# Side-chain replacements in a nanobody designed against a bacterial phosphoglycolate phosphatase

Target phosphatase sequence: MQKTWLFLDFDNTLMATEQFGVPTLIERFNELYSHLIKRKLTLVEFKQHFHGQARETLCENMSKYFNIHVDYAVLYDAREWRMMQYLQQLHEGVPMAPNLIETLTKLISHNTILSFVSNNPIQRALTAMRFATNAQGDRLASFFGTRFFEAGDAQKPKPDVYLRAMAQVAADPQKCFAVEDSITGVTAAIQAGITTFGFTGFADEPTQMKTKLLEKGCVEVFNDWKDFQGIYDVYKKA

Starting nanobody (VHH) sequence: DVQLQESGGGLVQAGGSLRLSCAASGSIDDLRLMGWWRQAPGKEREFVARINIRGIIDLADSVKGRFTISIDSAENTLALQMNRLKPEDTAVYYCFAYGGAQYWGQGTQVTVSS

A model of the two together, with the target as the first chain:
């Protein structure tokens, strides 16, 4: 079987983590700014106007929208600590995408090399895996070995984290593939020259998100990992 | 390396039809996606239609029911059949292909008069 490289986004691609990140960001925003705008930012309003944006772009857009100054350093202060406190309060745990473990196991057995690629710190992902509701987090983490890549300063939609990951694992660029759930992530993978699939299994508006991901250059979009092997096999042979 | 050449644009009355063609040459066996985008004066380029290597077709909502996309593999051409054209369809239409790298044609003008 021919070796291929699959680069996997984590948040809302493998585990349902963004449904916890946004509430903590909104809570911080309201702590800092609700008195200035004389109301609270709601989840509904956030999803309508700001969801899926990179941190600095988000701050710029919030500043314009509310006619205030939203300072990146202040808004994101202690962001990881706030996220960890929120995750520790979750008595139900963090859901893993259905059928994920079986699918990734099959891909590995067919000579696919898996890498983790995220805008967020690796430690946040490892914590979410520790709290996986299906108790399969350690197994999921083991699929990546040492191939964990976080963007750091060069955040998606810049391609840098994908380019660095490809170089580090010595991947053949013509045999690289990615799965992403967001416009930001798809843009990064496409700019890195990677054949990209979209995942909508955790999307609030799956039909709308599918359209957006396809328009950004995903070759195909799927919503359940059980379908991915059949899709992937066609593209890896091409 | 892939070259894309559009043809078939022109002036047509509202309600009319046009068929655009895109001839692909070069390293075309590696292509995984082909499609059409358009750009009206003063507007950003927008998606129109695409087809992937599994034959799955996606159309923009604004053209569903009016436009059809197809590939003629014998001629290595991508076609866009445009029916019931509206003045709002006036734009430069670009052929697009993807196979690791992105490829764009030079564009062909479509003008729909009322």

The target site combines helix residues (I190, T211, L214, E215, V234, Y235), strand residues (F177, T195, E220) and loops that include Q174, G193, G217 to V219 and A238. Numbering is sequential along each chain and follows no antibody scheme. Nothing is measured in the laboratory: structures are predicted, and each effect is judged by a computed score.

Initially, the nanobody's CDR2 lies along target L214 to E220 and reaches V234 and Y235. CDR1 meets T195 and Y235, CDR3 meets I190, and the framework rests against E215. All replacements are in the nanobody. Each variant is built from and compared with the parent sequence, the best design so far, and replacements are kept only where stated.

(1) I56->T + G99->R. I56 in CDR2 lies against target E220, while G99 in CDR3 has no stable contact. The pair is predicted to be neutral. T56 leaves the target, R99 only grazes target Q174, and nanobody N52 gains a hydrogen bond to E220. The isoleucine contact therefore appears dispensable.

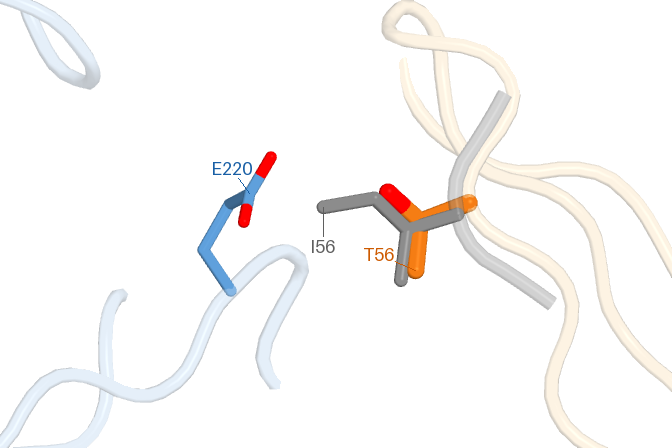
I56->T beside target E220, with the old side chain gray, the new one orange and target residues blue. Dashes in these pictures mark polar contacts in a single prediction; the discussion ignores those that don't recur across predictions.

(2) R54->V + D58->Y. In CDR2, R54 forms a salt bridge with target E220 and contacts V234 and Y235, and D58 touches target L214. This variant is far inferior by the score and has no reliable binding geometry. Valine lacks arginine's charge and reach, a plausible cause, although the tyrosine may contribute.

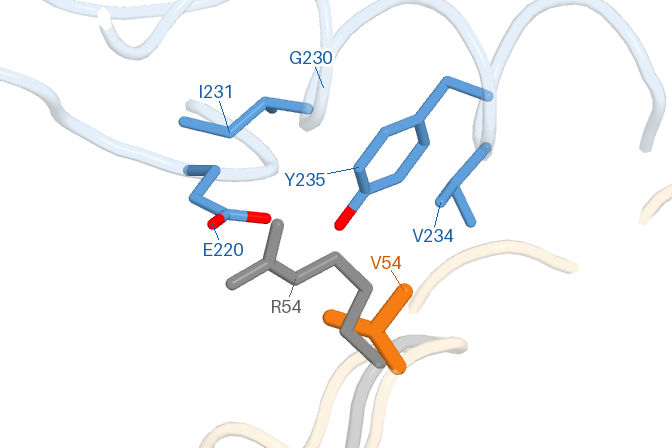
R54->V overlaid on the parent pose, with target E220, V234 and Y235.

(3) D58->F + Y98->Q. D58 touches target L214, while Y98 in CDR3 rests on target I190 and hydrogen-bonds to the I194 backbone. The pair is predicted to boost binding greatly, and the variant becomes the parent sequence. F58 covers target T211 and L214, and Q98 bonds to the target's G217 backbone. A nonpolar ring probably suits the leucine better than a carboxylate does, but neither replacement can be credited alone.

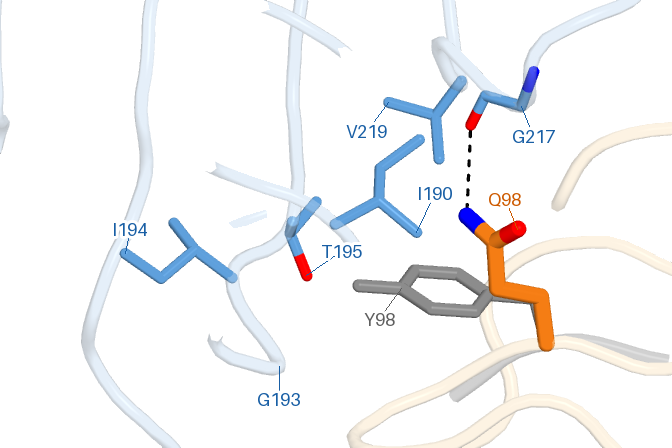
Y98->Q with target I190, I194, T195 and G217.

(4) D30->T + I53->S. D30 in CDR1 hydrogen-bonds to target Q174, and I53 in CDR2 sits against target V234 and Y235. The change is expected to hurt. T30 and S53 merely brush Q174 and Y235, respectively, and nanobody R32 loses target A238. Either the missing hydrogen bond or the reduced hydrophobic cover could be responsible.

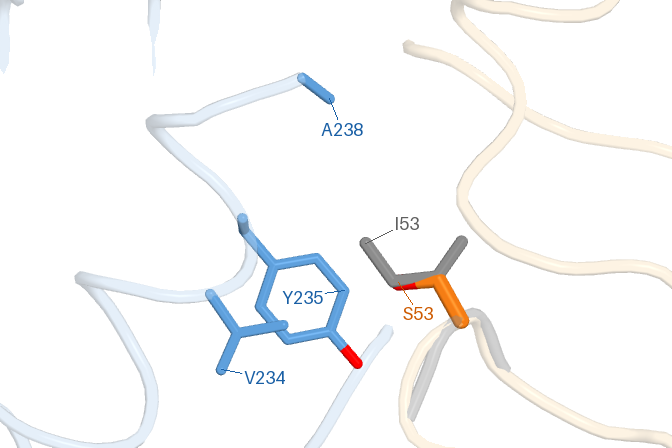
I53->S with target V234, Y235 and A238.

(5) N52->Y + G100->W. N52 in CDR2 hydrogen-bonds to target Y235 and the V219 backbone, while G100 in CDR3 skims target G193. These replacements are predicted to be strongly deleterious, and no dependable complex emerges. Tyrosine probably cannot reproduce the compact amide's bonds, and tryptophan may add crowding.

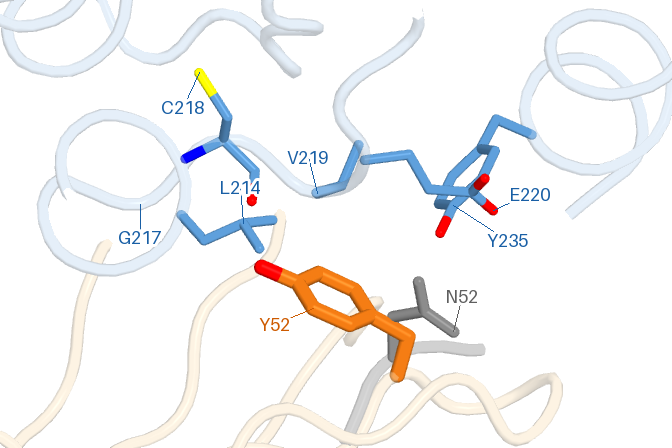
N52->Y overlaid on the parent pose, with target V219, E220 and Y235.

(6) R32->L + F58->L. R32 in CDR1 contacts target Y235 and A238 and bonds to the A238 backbone, while F58 covers target T211 and L214. By the score, the variant is far inferior. L32 touches target T195, V219 and Y235 without hydrogen bonding, and L58 reaches only L214. Nonpolar contact may be a poor substitute for arginine's bonding, and leucine may be too small at 58.

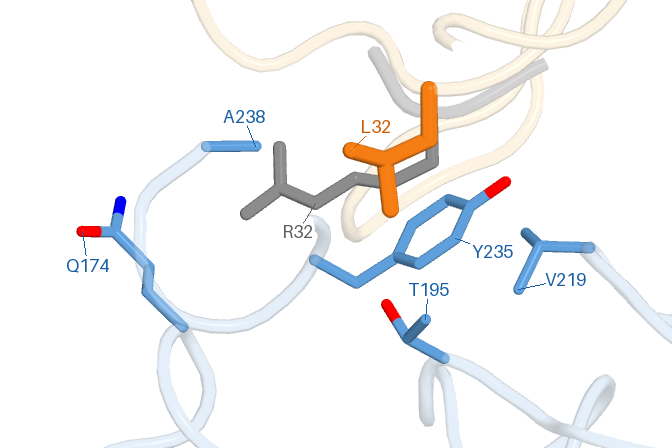
R32->L with target T195, V219, Y235 and A238.

(7) R54->K + G100->A. R54 pairs with target E220 and lies against V234 and Y235, while G100 skims target G193. The pair is predicted to diminish binding sharply. K54 keeps the salt bridge and V234 but loses Y235, and A100 grazes target Q174 and G193. Charge alone may be insufficient at 54. However, variant 1 loses the same Y235 contact without penalty, so the contacts do not fully explain the drop.

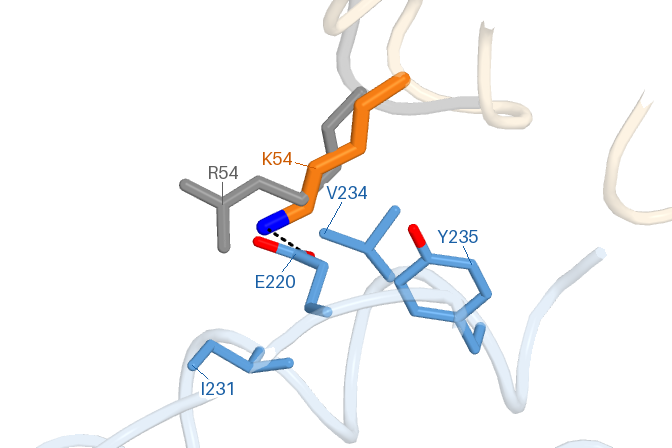
R54->K with target E220, V234 and Y235.

(8) R50->I + Q98->K. R50 in CDR2 hydrogen-bonds to the backbone of target L214, C218 and V219, and Q98 to that of G217. This combination is expected to hurt badly, and the nanobody cannot be placed with confidence. Isoleucine's side chain donates no hydrogen bonds, so the hold on this loop is probably lost, with lysine's role unresolved.

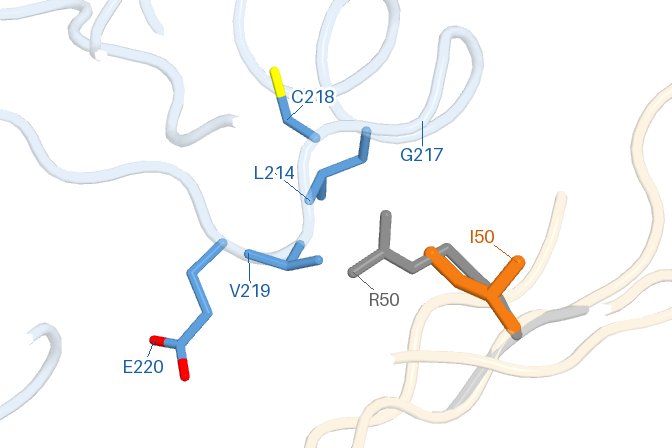
R50->I overlaid on the parent pose, with target L214, C218 and V219.

(9) R50->N + N52->P. Both original residues bond to the target's V219 backbone, with R50 also reaching L214 and C218, and N52 reaching Y235. The replacements are predicted to be very harmful, leaving the binding mode uncertain. Asparagine is probably too short to span arginine's partners, while proline offers no donor and may distort CDR2.

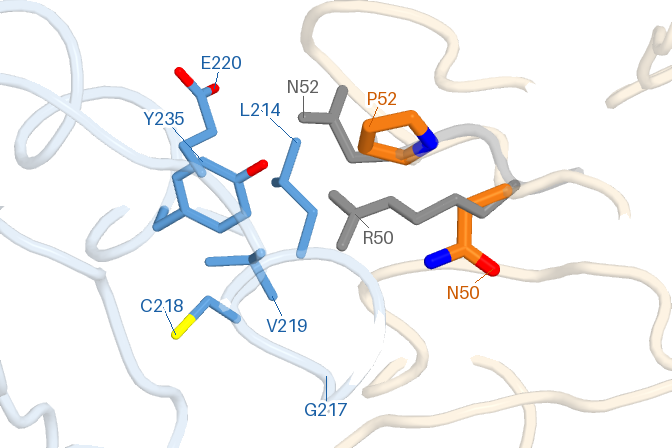
R50->N + N52->P overlaid on the parent pose, with target L214, C218, V219 and Y235.

(10) R50->I + F58->Y. R50 holds the target backbone at L214, C218 and V219, and F58 rests on target T211 and L214. The result is far inferior by the score, with no trustworthy placement. Sharing R50->I with variant 8 points to lost backbone bonds, though a cost from the tyrosine hydroxyl remains possible.

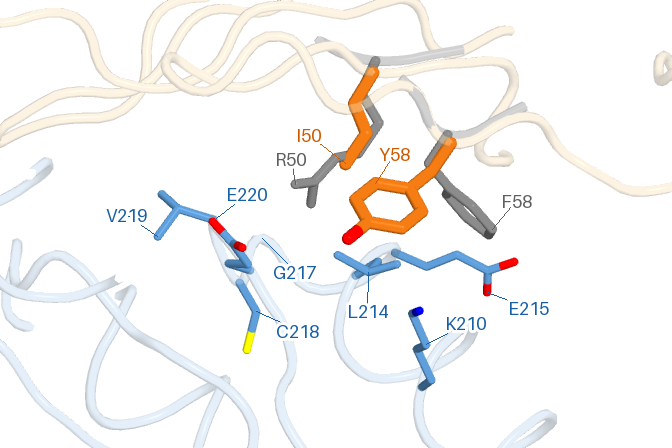
R50->I + F58->Y with target L214, E215, C218 and V219.

(11) L33->I + G100->K. L33 in CDR1 contacts target G217, and G100 lightly touches target G193. The pair is predicted to be harmless but brings no clear gain. I33 contacts both G217 and V219, and K100 leans on target Q174. Position 100 apparently accepts a long side chain, which suggests that variants 5 and 7 suffer mainly from their CDR2 replacements.

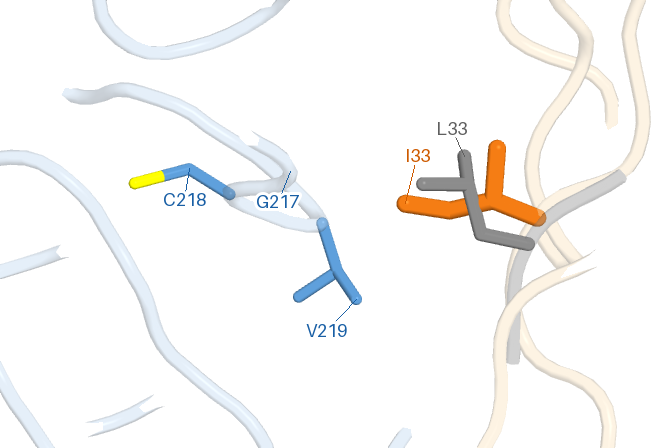
L33->I with target G217, C218 and V219.

(12) N52->D + G99->P. N52 bonds to target Y235 and the V219 backbone, while G99 grazes target G193. Binding is predicted to diminish. The nanobody shifts and P99 meets target T195. D52 keeps the Y235 bond but loses the backbone bond and sits near target E220. Charge repulsion and loss of the amide donor are likely causes.

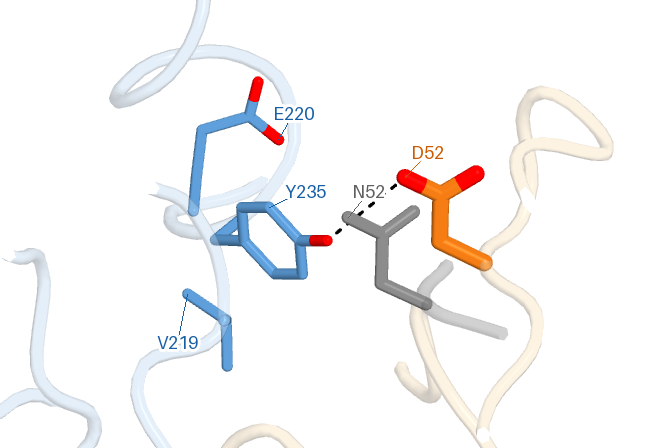
N52->D with target V219, E220 and Y235.

(13) N52->D + Q102->I. N52 links target V219 and Y235, and Q102 in CDR3 lies against target I190. The variant is predicted to be severely deleterious and yields no credible arrangement. Aspartate probably again conflicts with target E220. The larger drop than in variant 12 may reflect the different accompanying replacement.

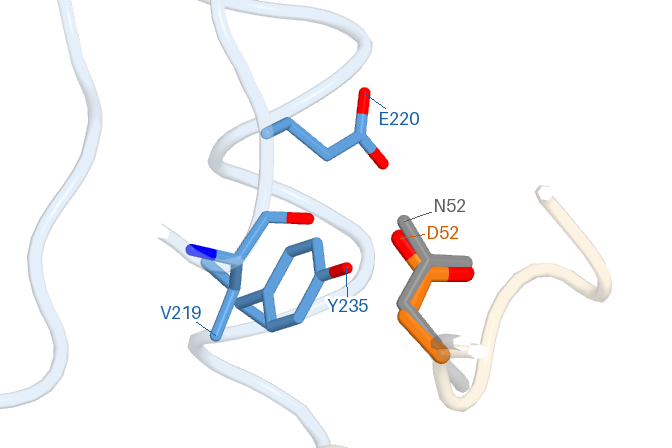
N52->D overlaid on the parent pose, with target V219, E220 and Y235.

(14) D29->F + M34->V. Neither CDR1 residue has a persistent target contact. The variant is superior by the score and becomes the parent sequence. F29 and V34 also stay off the target, but nanobody R32 gains contact with target F177 and hydrogen bonds to T195 and the Q174 backbone. Nanobody Q98 gives up its bond to target G217. The pair may act indirectly by reshaping CDR1, though direct contacts cannot explain the gain.

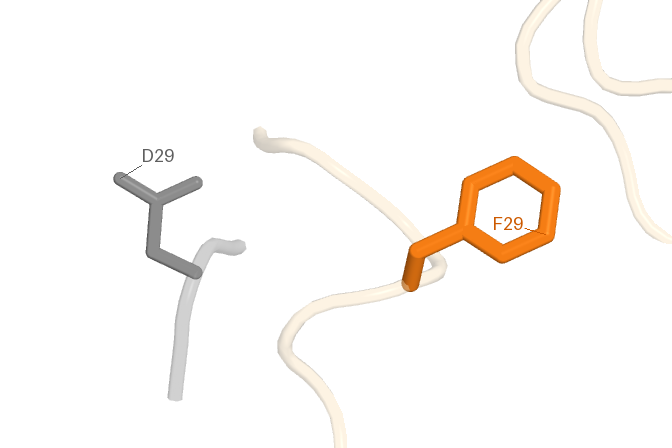
D29->F with the previous nanobody overlaid on the new pose and no target residue near enough to draw.

(15) N52->D + F58->Y. N52 bonds to target V219 and Y235, and F58 now covers target T211, L214 and E215. The pair is expected to hurt greatly, and no well-defined complex results. Repulsion from target E220 is again plausible. Tyrosine at 58 may add to it, but here, as in variants 2 and 10, it accompanies another suspect replacement.

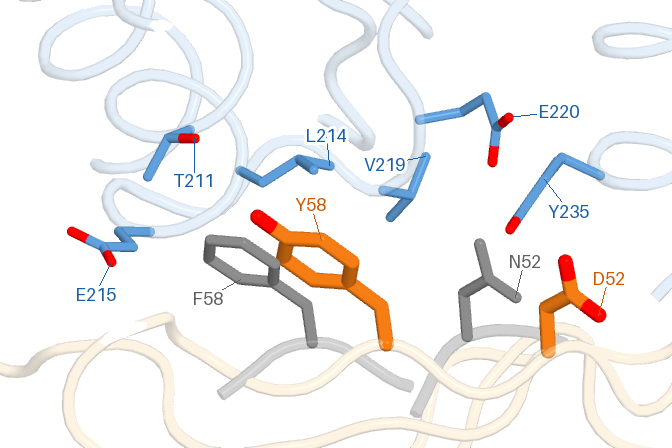
N52->D + F58->Y with target T211, L214, V219, E220 and Y235.

(16) R54->M + Q102->S. R54 pairs with target E220 and touches V234, while Q102 bonds to the target's I190 backbone and contacts G193. The change is predicted to be highly harmful, and the nanobody's position is unresolved. Methionine cannot form the salt bridge, and serine may be too short to reach the backbone.

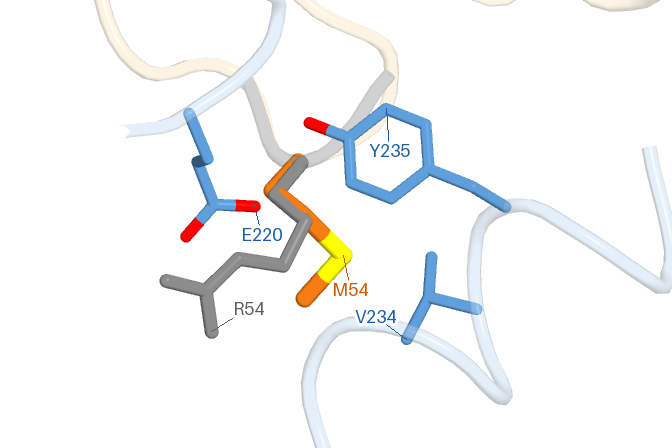
R54->M overlaid on the parent pose, with target E220, V234 and Y235.

The best design overall is variant 14, which carries D29->F + M34->V + D58->F + Y98->Q. It is far superior to the start by the score, and its interface is predicted with confidence.

Final nanobody sequence: DVQLQESGGGLVQAGGSLRLSCAASGSIFDLRLVGWWRQAPGKEREFVARINIRGIIFLADSVKGRFTISIDSAENTLALQMNRLKPEDTAVYYCFAQGGAQYWGQGTQVTVSS

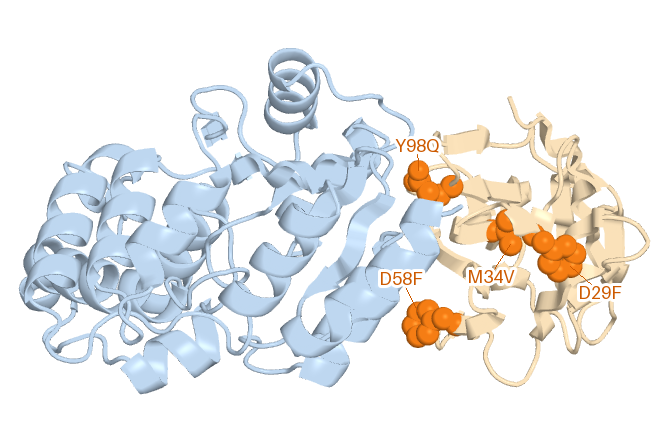
The final complex, with the target pale blue, the nanobody pale orange and side chains that differ from the start as orange spheres.

The predictions favor a binder that hydrogen-bonds to the target backbone from L214 to V219. CDR2 carries this interface with a long donor, arginine, at 50 and a small neutral amide at 52. It also supplies arginine at 54 for target E220, a hydrophobic residue at 53 for Y235, and phenylalanine at 58 for the helix around L214. In support, nanobody R32 bonds to target T195 and nearby backbone, an aliphatic residue at 33 covers G217 and V219, and glutamines at 98 and 102 bond to the backbone at G193 and I190.

Nanobody positions 56, 99 and 100 appear more tolerant. The predictions disfavor shortening R50, placing an acid, an aromatic ring or proline at 52, and exchanging R54, even for lysine. Because every variant combines two replacements, these single-position preferences remain inferences.